The target is the phage gp6-like head-tail connector protein.

Target sequence: MKVSELTVAELASYCRIAEPTPEDLSFLSQALAATKAYIKSYTGLNDESVDKHDDFVIVVYILVQDMYDNRAMYIDSHIVPNATVETILGMHSVNLL

Starting nanobody sequence: DVQLVESGGGLVQAGGSLRLSCAASGFTFSDFNMYWGRQAPGKGREWVSDIEPDGGTTYYASSVKGRFTISRDNAKNTLYLQMNNLKPEDTALYYCVKFNVVGLYMLEVWGQGTQVTVSS

Predicted complex (target, then binder):
């Protein structure tokens, strides 16, 4: 599966939302868009290149779930970078100059 | 820097219409969902409507569905809200909103807002 093929319904299922409201779906849609931008900024890759790495789908799931779990609170400095995310993104980065 | 500048608010009678605009700069507008929020006097902020990057998918709060239409023009970096059949309950400061990801946080960036006042 490619990052560009992910749907909000799949994200809602991953986040264990049984009956997502329109606001939940809106949030997940926004989180998906933000996560794609984050991956591109971190790696230096464009959209086409991001889709060549199937393991970025896992990154999207992890990040979107973290954003959803923390959505109702002020900024929490206890959110720690997931080592798997950093490993996957680092493996595919073009080494930002 | 992200900048969001709302306009188009004003005073309108119940049943009337207004079109809000939001000029966006400082980010790649076409990469992000954009949404409208509002804050009525003495109330907390309320999510109103959201639109996906390509404009193909939209979301509405139940209180505005069927009356409000969100749209975007990615060539002009502009977000719109067409508000029809306005009610006094729609009186609020309306905000254009974007999420930024900073590290592992998703932070809301809000504009200054544009006042909509609906008289009965």
């Amino acid at each position: 599966m490619k990052v560009s093929e992910l749907t909000v319904a799949e994200l809602a299922s991953y986040c264990r939302i049984a009956e997502p409201t329109p606001e939940d779906l809106s949030f997940l849609s926004q989180a998906l868009a933000a996560t794609k931008a984050y991956i591109k900024s971190y790696t230096g890759l464009n959209d086409e290149s991001v889709d060549k790495h199937d393991d970025f789908v896992i990154v999207v799931y992890i990040l979107v779930q973290d954003m959803y779990d923390n959505r109702a609170m002020y900024i929490d400095s206890h959110i720690v970078p997931n080592a798997t995310v950093e490993t996957i993104l680092g493996m595919h980065s073009v080494n930002l100059l | 820097d992200v900048q969001l500048v709302e306009s188009g608010g004003g005073l309108v009678q119940a049943g009337g219409s207004l079109r809000l605009s939001c000029a966006a700069s400082g980010f790649t507008f076409s990469d992000f969902n954009m949404y409208w929020g509002r804050q009525a006097p003495g109330k907390g902020r309320e999510w109103v409507s959201d639109i996906e990057p390509d404009g193909g998918t939209t979301y509405y709060a139940s209180s505005v569905k069927g009356r409000f239409t969100i749209s975007r023009d990615n060539a002009k970096n502009t977000l719109y809200l067409q508000m029809n059949n306005l009610k006094p309950e729609d009186t609020a400061l309306y905000y254009c909103v974007k999420f930024n990801v900073v590290g592992l946080y998703m932070l809301e960036v809000w504009g200054q807002g544009t006042q909509v006042t609906v008289s009965s």

All structures and binding changes here are computed predictions, and none is confirmed by measurement.

## Variant 1: N33D

Binder N33, in CDR1, hydrogen-bonds to target S29 and rests against S29 and Q30. With N33D in place, predicted binding falls, so the starting design remains the reference. The variant has no reliable pose. Aspartate keeps the shape but trades a hydrogen-bond donor for a negative charge, which may suit this neutral patch poorly.

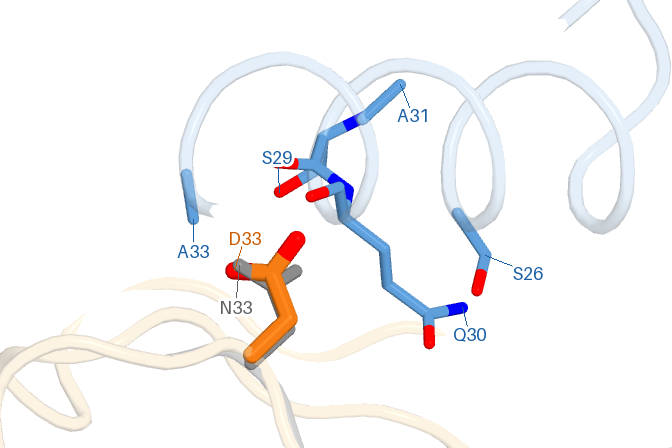
N33D, laid onto the reference pose near target S29 and Q30, with the old side chain gray, the new one orange and target residues blue. Dashes in these pictures mark polar contacts in a single prediction; the text follows the consensus of the predictions, so the two can differ.

## Variant 2: N33G

This mutation removes the same side chain from beside target S29 and Q30. With N33G, the modeled complex seems more loosely bound, and its geometry is uncertain. Since aspartate also falls short, the neutral amide probably matters here.

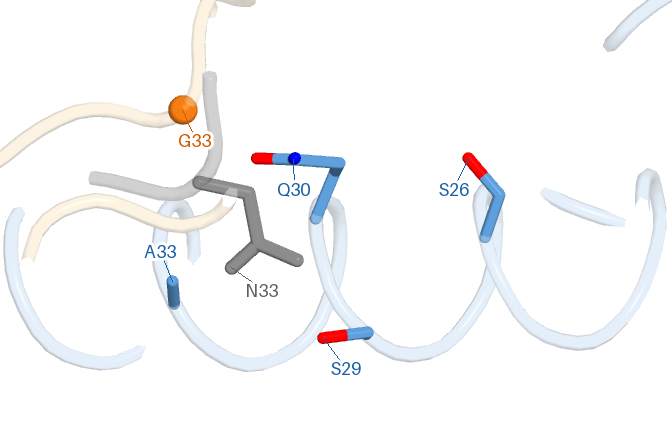
N33G beside target S26, S29, Q30 and A33.

## Variant 3: L107I

In CDR3, binder L107 lies against target I75. The modeled complex suggests that L107I leaves binding about where it is in the reference, and the mutation is not kept. Isoleucine only grazes target Y74, so branching at this position appears to matter little.

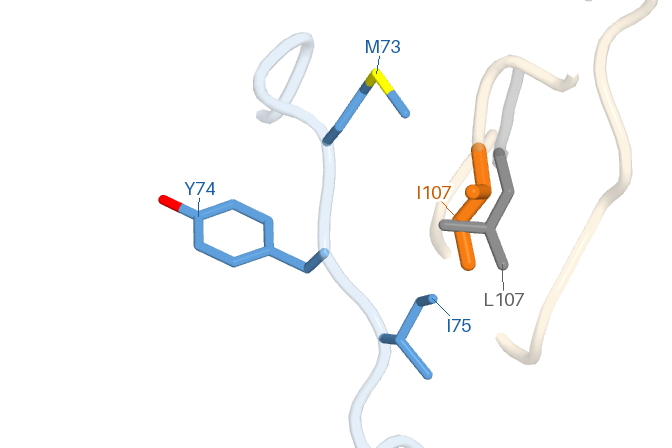
L107I near target M73, Y74 and I75.

## Variant 4: P53N

Binder P53, in CDR2, has no persistent contact with the target. With P53N in place, computed binding drops. No dependable pose emerges, so contacts cannot explain the result, though proline may help hold CDR2 in shape.

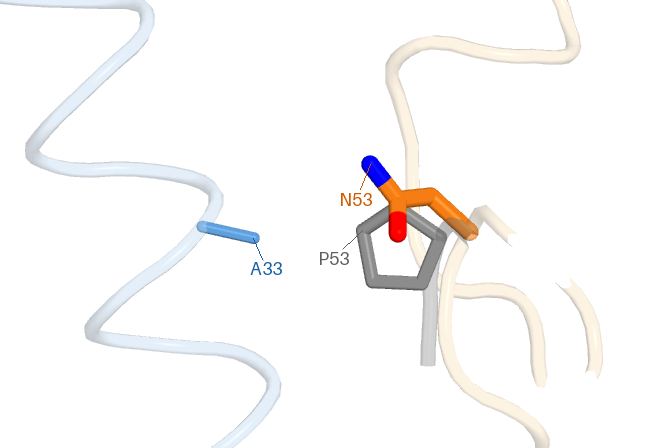
P53N near target A33.

## Variant 5: L104F

Binder L104, in CDR3, sits against target L63 and P81. With L104F, the predicted complex seems much more tightly bound, and this variant becomes the reference. Phenylalanine retains those partners and reaches target V80 and N82, while binder F32 picks up target A34. The larger ring likely fills this mostly hydrophobic site more completely.

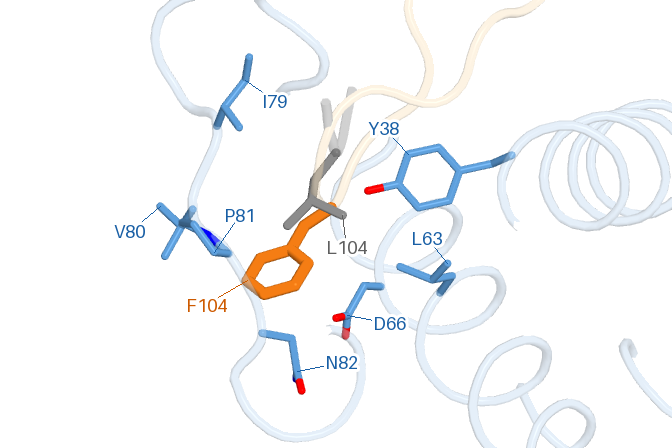
L104F among target L63, V80, P81 and N82.

## Variant 6: Y105L

The neighboring binder residue, Y105, contacts target I75 and I79. Modeling suggests that Y105L greatly loosens binding versus the reference. The variant cannot be placed with confidence. Hydrophobic character alone is apparently not what this position needs, despite the nearby target isoleucines.

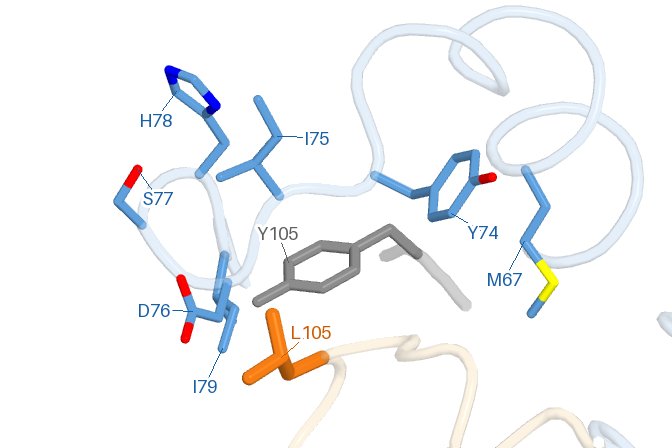
Y105L, laid onto the reference pose beside target I75, D76 and I79.

## Variant 7: V102L

Binder V102 lies in CDR3 without touching the target consistently. With V102L in place, predicted binding declines. Leucine just brushes target I79, and contacts appear between binder N33 and target S29 and between binder F104 and target D66. These gains do not account for the decline.

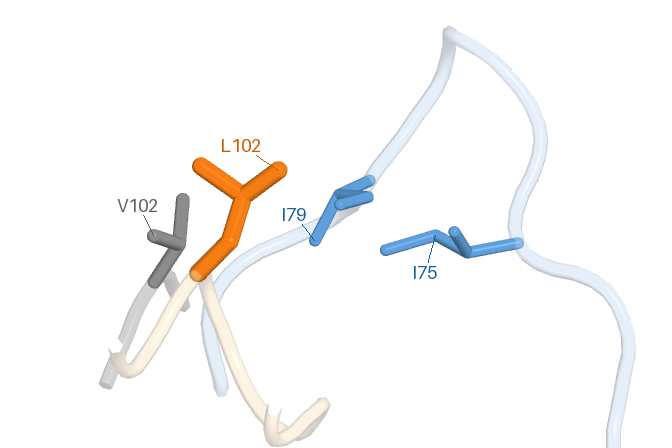
V102L near target I75 and I79.

## Variant 8: E108M

Binder E108, late in CDR3, also lacks a regular target partner. With E108M, the computed complex seems far more loosely bound. There is no trustworthy pose to explain this. The glutamate may support the loop's conformation or favor solvent exposure in a way methionine cannot.

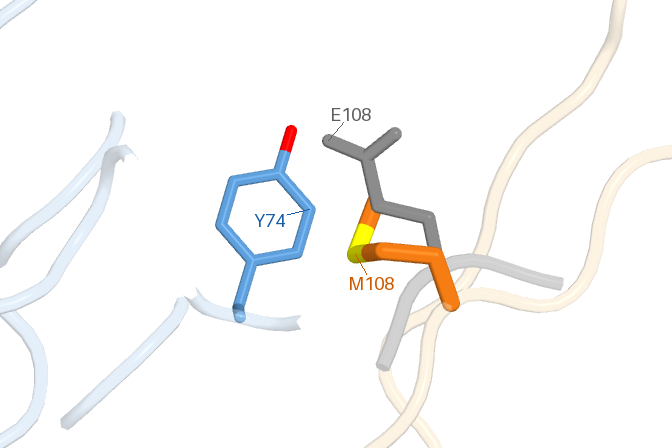
E108M, laid onto the reference pose near target Y74.

## Variant 9: Y105K

Here lysine replaces the binder tyrosine that lies against target I75 and I79. The modeled complex suggests that Y105K tightens binding, and it joins L104F in the reference. Lysine makes only glancing contact with target I79. Binder F104 gains target Y38, while binder M106 loses target A31. Unlike leucine, both tyrosine and lysine have a long reach and a polar tip, which may suit this target loop. No salt bridge to target D76 is seen.

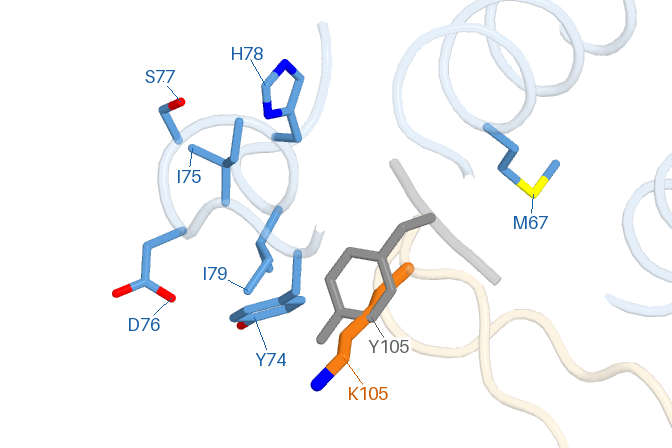
Y105K beside target I75, D76, H78 and I79.

## Variant 10: F99Y

In the reference, binder F99 of CDR3 nestles among target F27, Q30, A31, A34 and M67. With F99Y in place, predicted binding falls sharply. The pose is unresolved, but this snug, largely nonpolar site plausibly offers the added hydroxyl neither room nor a hydrogen-bond partner.

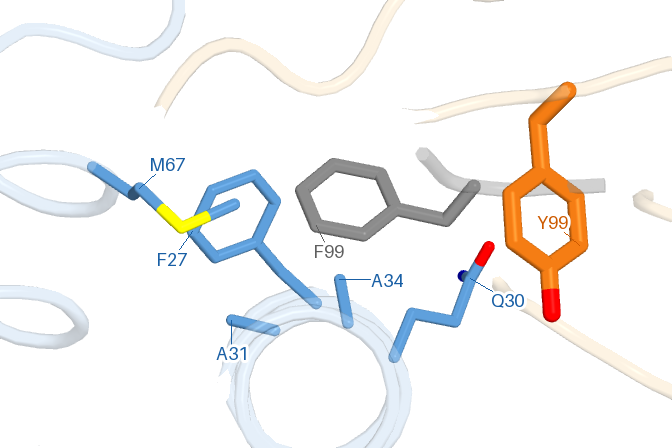
F99Y among target F27, Q30, A31, A34 and M67.

## Variant 11: V101W

Binder V101, in CDR3, meets target A34, Y38 and M67. With V101W, the modeled complex seems less tightly bound. Tryptophan touches the same residues, and binder F104 adds target I79. The extra bulk finds no new partner of its own and may strain a site sized for valine.

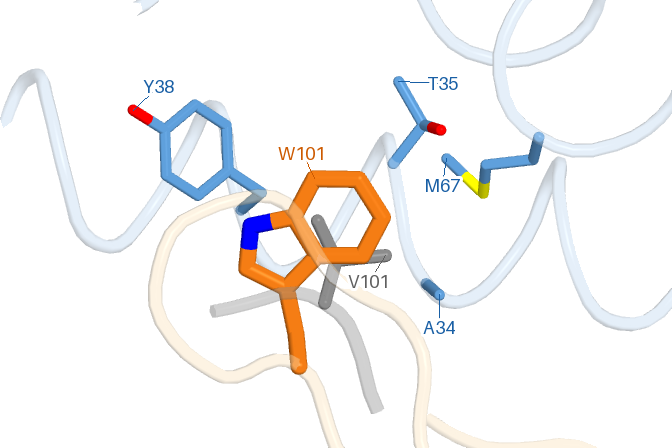
V101W against target A34, Y38 and M67.

## Variant 12: Y59D

In CDR2, binder Y59 covers L25, S26 and S29 on a target helix. Modeling indicates that Y59D loosens binding markedly relative to the reference. No convincing pose results. A short, charged aspartate probably cannot replace the ring's broad contact with the helix.

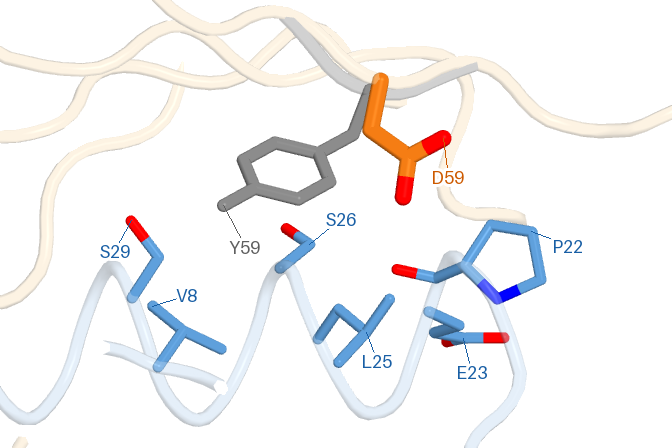
Y59D, laid onto the reference pose beside target L25, S26 and S29.

## Variant 13: F32N

Binder F32, in CDR1, rests on target A34 and A37. With F32N in place, computed binding drops steeply. Asparagine holds no lasting target contact, although binder M106 regains target A31. The small alanines likely need a large nonpolar partner to reach and cover them.

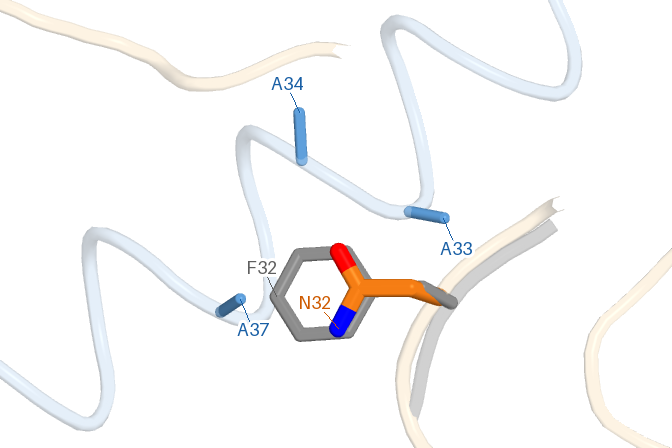
F32N near target A33, A34 and A37.

## Variant 14: D50S

Binder D50, in CDR2, hydrogen-bonds to target S26 and sits against S26 and Q30. With D50S, the predicted complex seems much more loosely bound. Serine keeps the hydrogen bond but not the packing. Binder F99 also loses target F27, while binder M106 gains target A31. The bond alone appears insufficient without aspartate's size or charge.

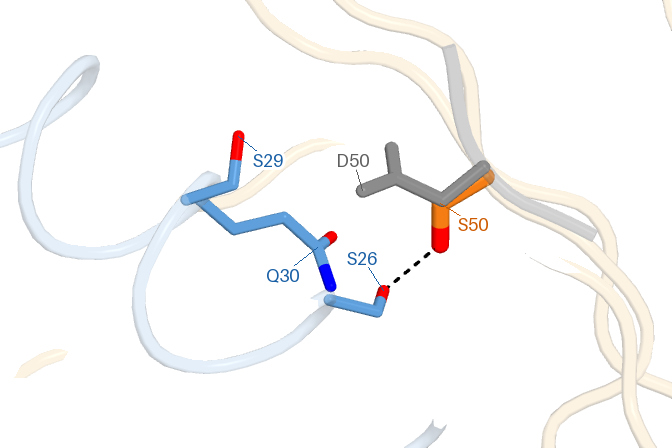
D50S beside target S26, S29 and Q30.

## Variant 15: V101T

This mutation swaps a methyl for a hydroxyl where binder V101 meets target A34, Y38 and M67. The modeled complex suggests that V101T weakens binding greatly versus the reference. Threonine only skims target A34. Binder F32 loses that alanine, and binder M106 loses target F27. Taken with V101W, this points to a site that prefers a compact, nonpolar side chain.

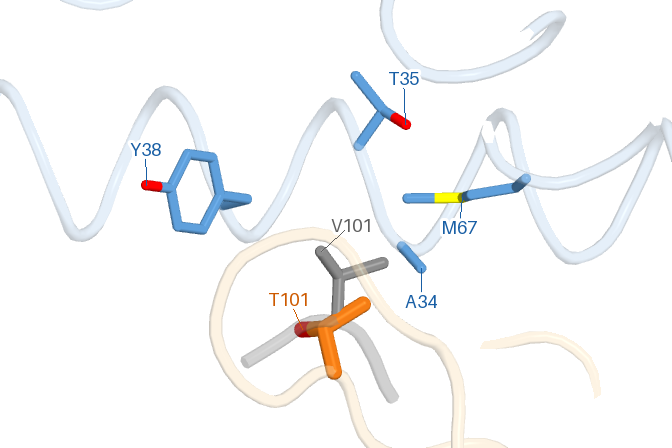
V101T near target A34, Y38 and M67.

## Variant 16: D31S

In CDR1, binder D31 forms a salt bridge with target K40. With D31S in place, binding is predicted to fall. Serine makes only faint contact with target A33, while binder M106 gains target Q30 and A31. Loss of the charge pair is the likely cost.

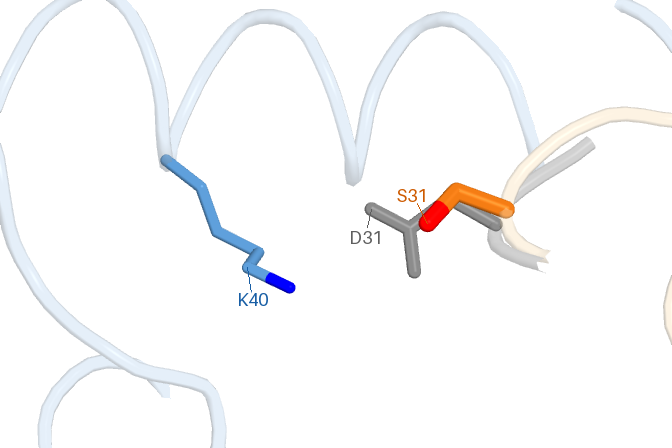
D31S near target K40.

## Variant 17: N100D

Binder N100, in CDR3, makes no sustained contact with the target. With N100D, the modeled complex seems more tightly bound, and the mutation enters the reference. Aspartate itself scarcely reaches target A34. However, binder F104 gains a backbone-to-backbone hydrogen bond with target I79, binder M106 trades target F27 for I79, and binder V101 loses target A34. The benefit may be indirect, arising as CDR3 settles differently against the target loop.

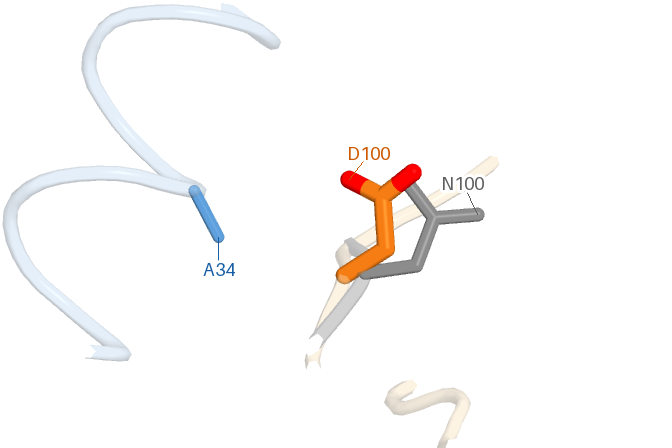
N100D near target A34.

## The resulting design

The best design carries L104F, Y105K and N100D. It is predicted to bind far better than the start, with moderate confidence in its modeled interface.

Final sequence: DVQLVESGGGLVQAGGSLRLSCAASGFTFSDFNMYWGRQAPGKGREWVSDIEPDGGTTYYASSVKGRFTISRDNAKNTLYLQMNNLKPEDTALYYCVKFDVVGFKMLEVWGQGTQVTVSS

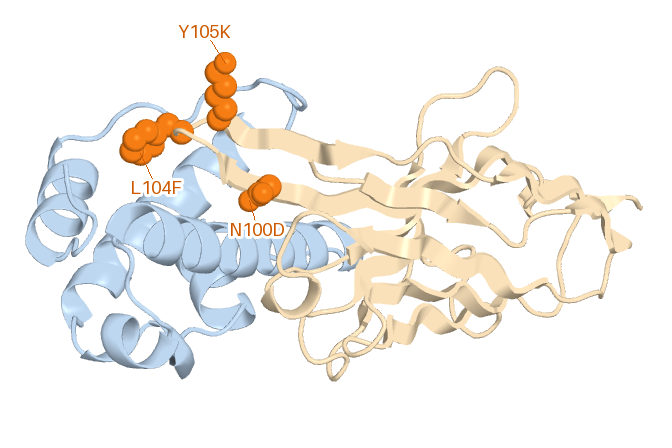
The whole final complex, with the target pale blue, the binder pale orange and the side chains of L104F, Y105K and N100D as orange spheres.

## What the target wants

The predictions favor well-fitted nonpolar side chains against the target helices. Binder F99 occupies the site around target F27, A31 and M67, compact V101 meets target Y38 and M67, and F32 covers target A34 and A37. Phenylalanine is preferred to leucine at binder position 104, where it ends up against target Y38, L63, V85 and E86.

Along target S26 to Q30, the models favor the binder's neutral amide at N33, carboxylate at D50 and aromatic ring at Y59. Binder Y35, W47 and E52 also contact this stretch but are untested. Farther along, target K40 favors an acidic partner at binder position 31.

The target loop is held by backbone hydrogen bonds from binder F104 to target I79 and from binder M106 to target S77. Nearby, the predictions prefer long, polar-tipped K105 in the binder, lying against target H78, and D100, which probably acts through loop shape.

The binder changes to avoid are a hydroxyl at 99 or 101, much more bulk at 101, leucine at 105, small polar replacements for the rings at 32 and 59, and serine in place of the aspartates at 31 and 50. Binder P53, V102 and E108 also call for caution, since each mutation tried there lowers predicted binding even though the original residue has no steady target contact.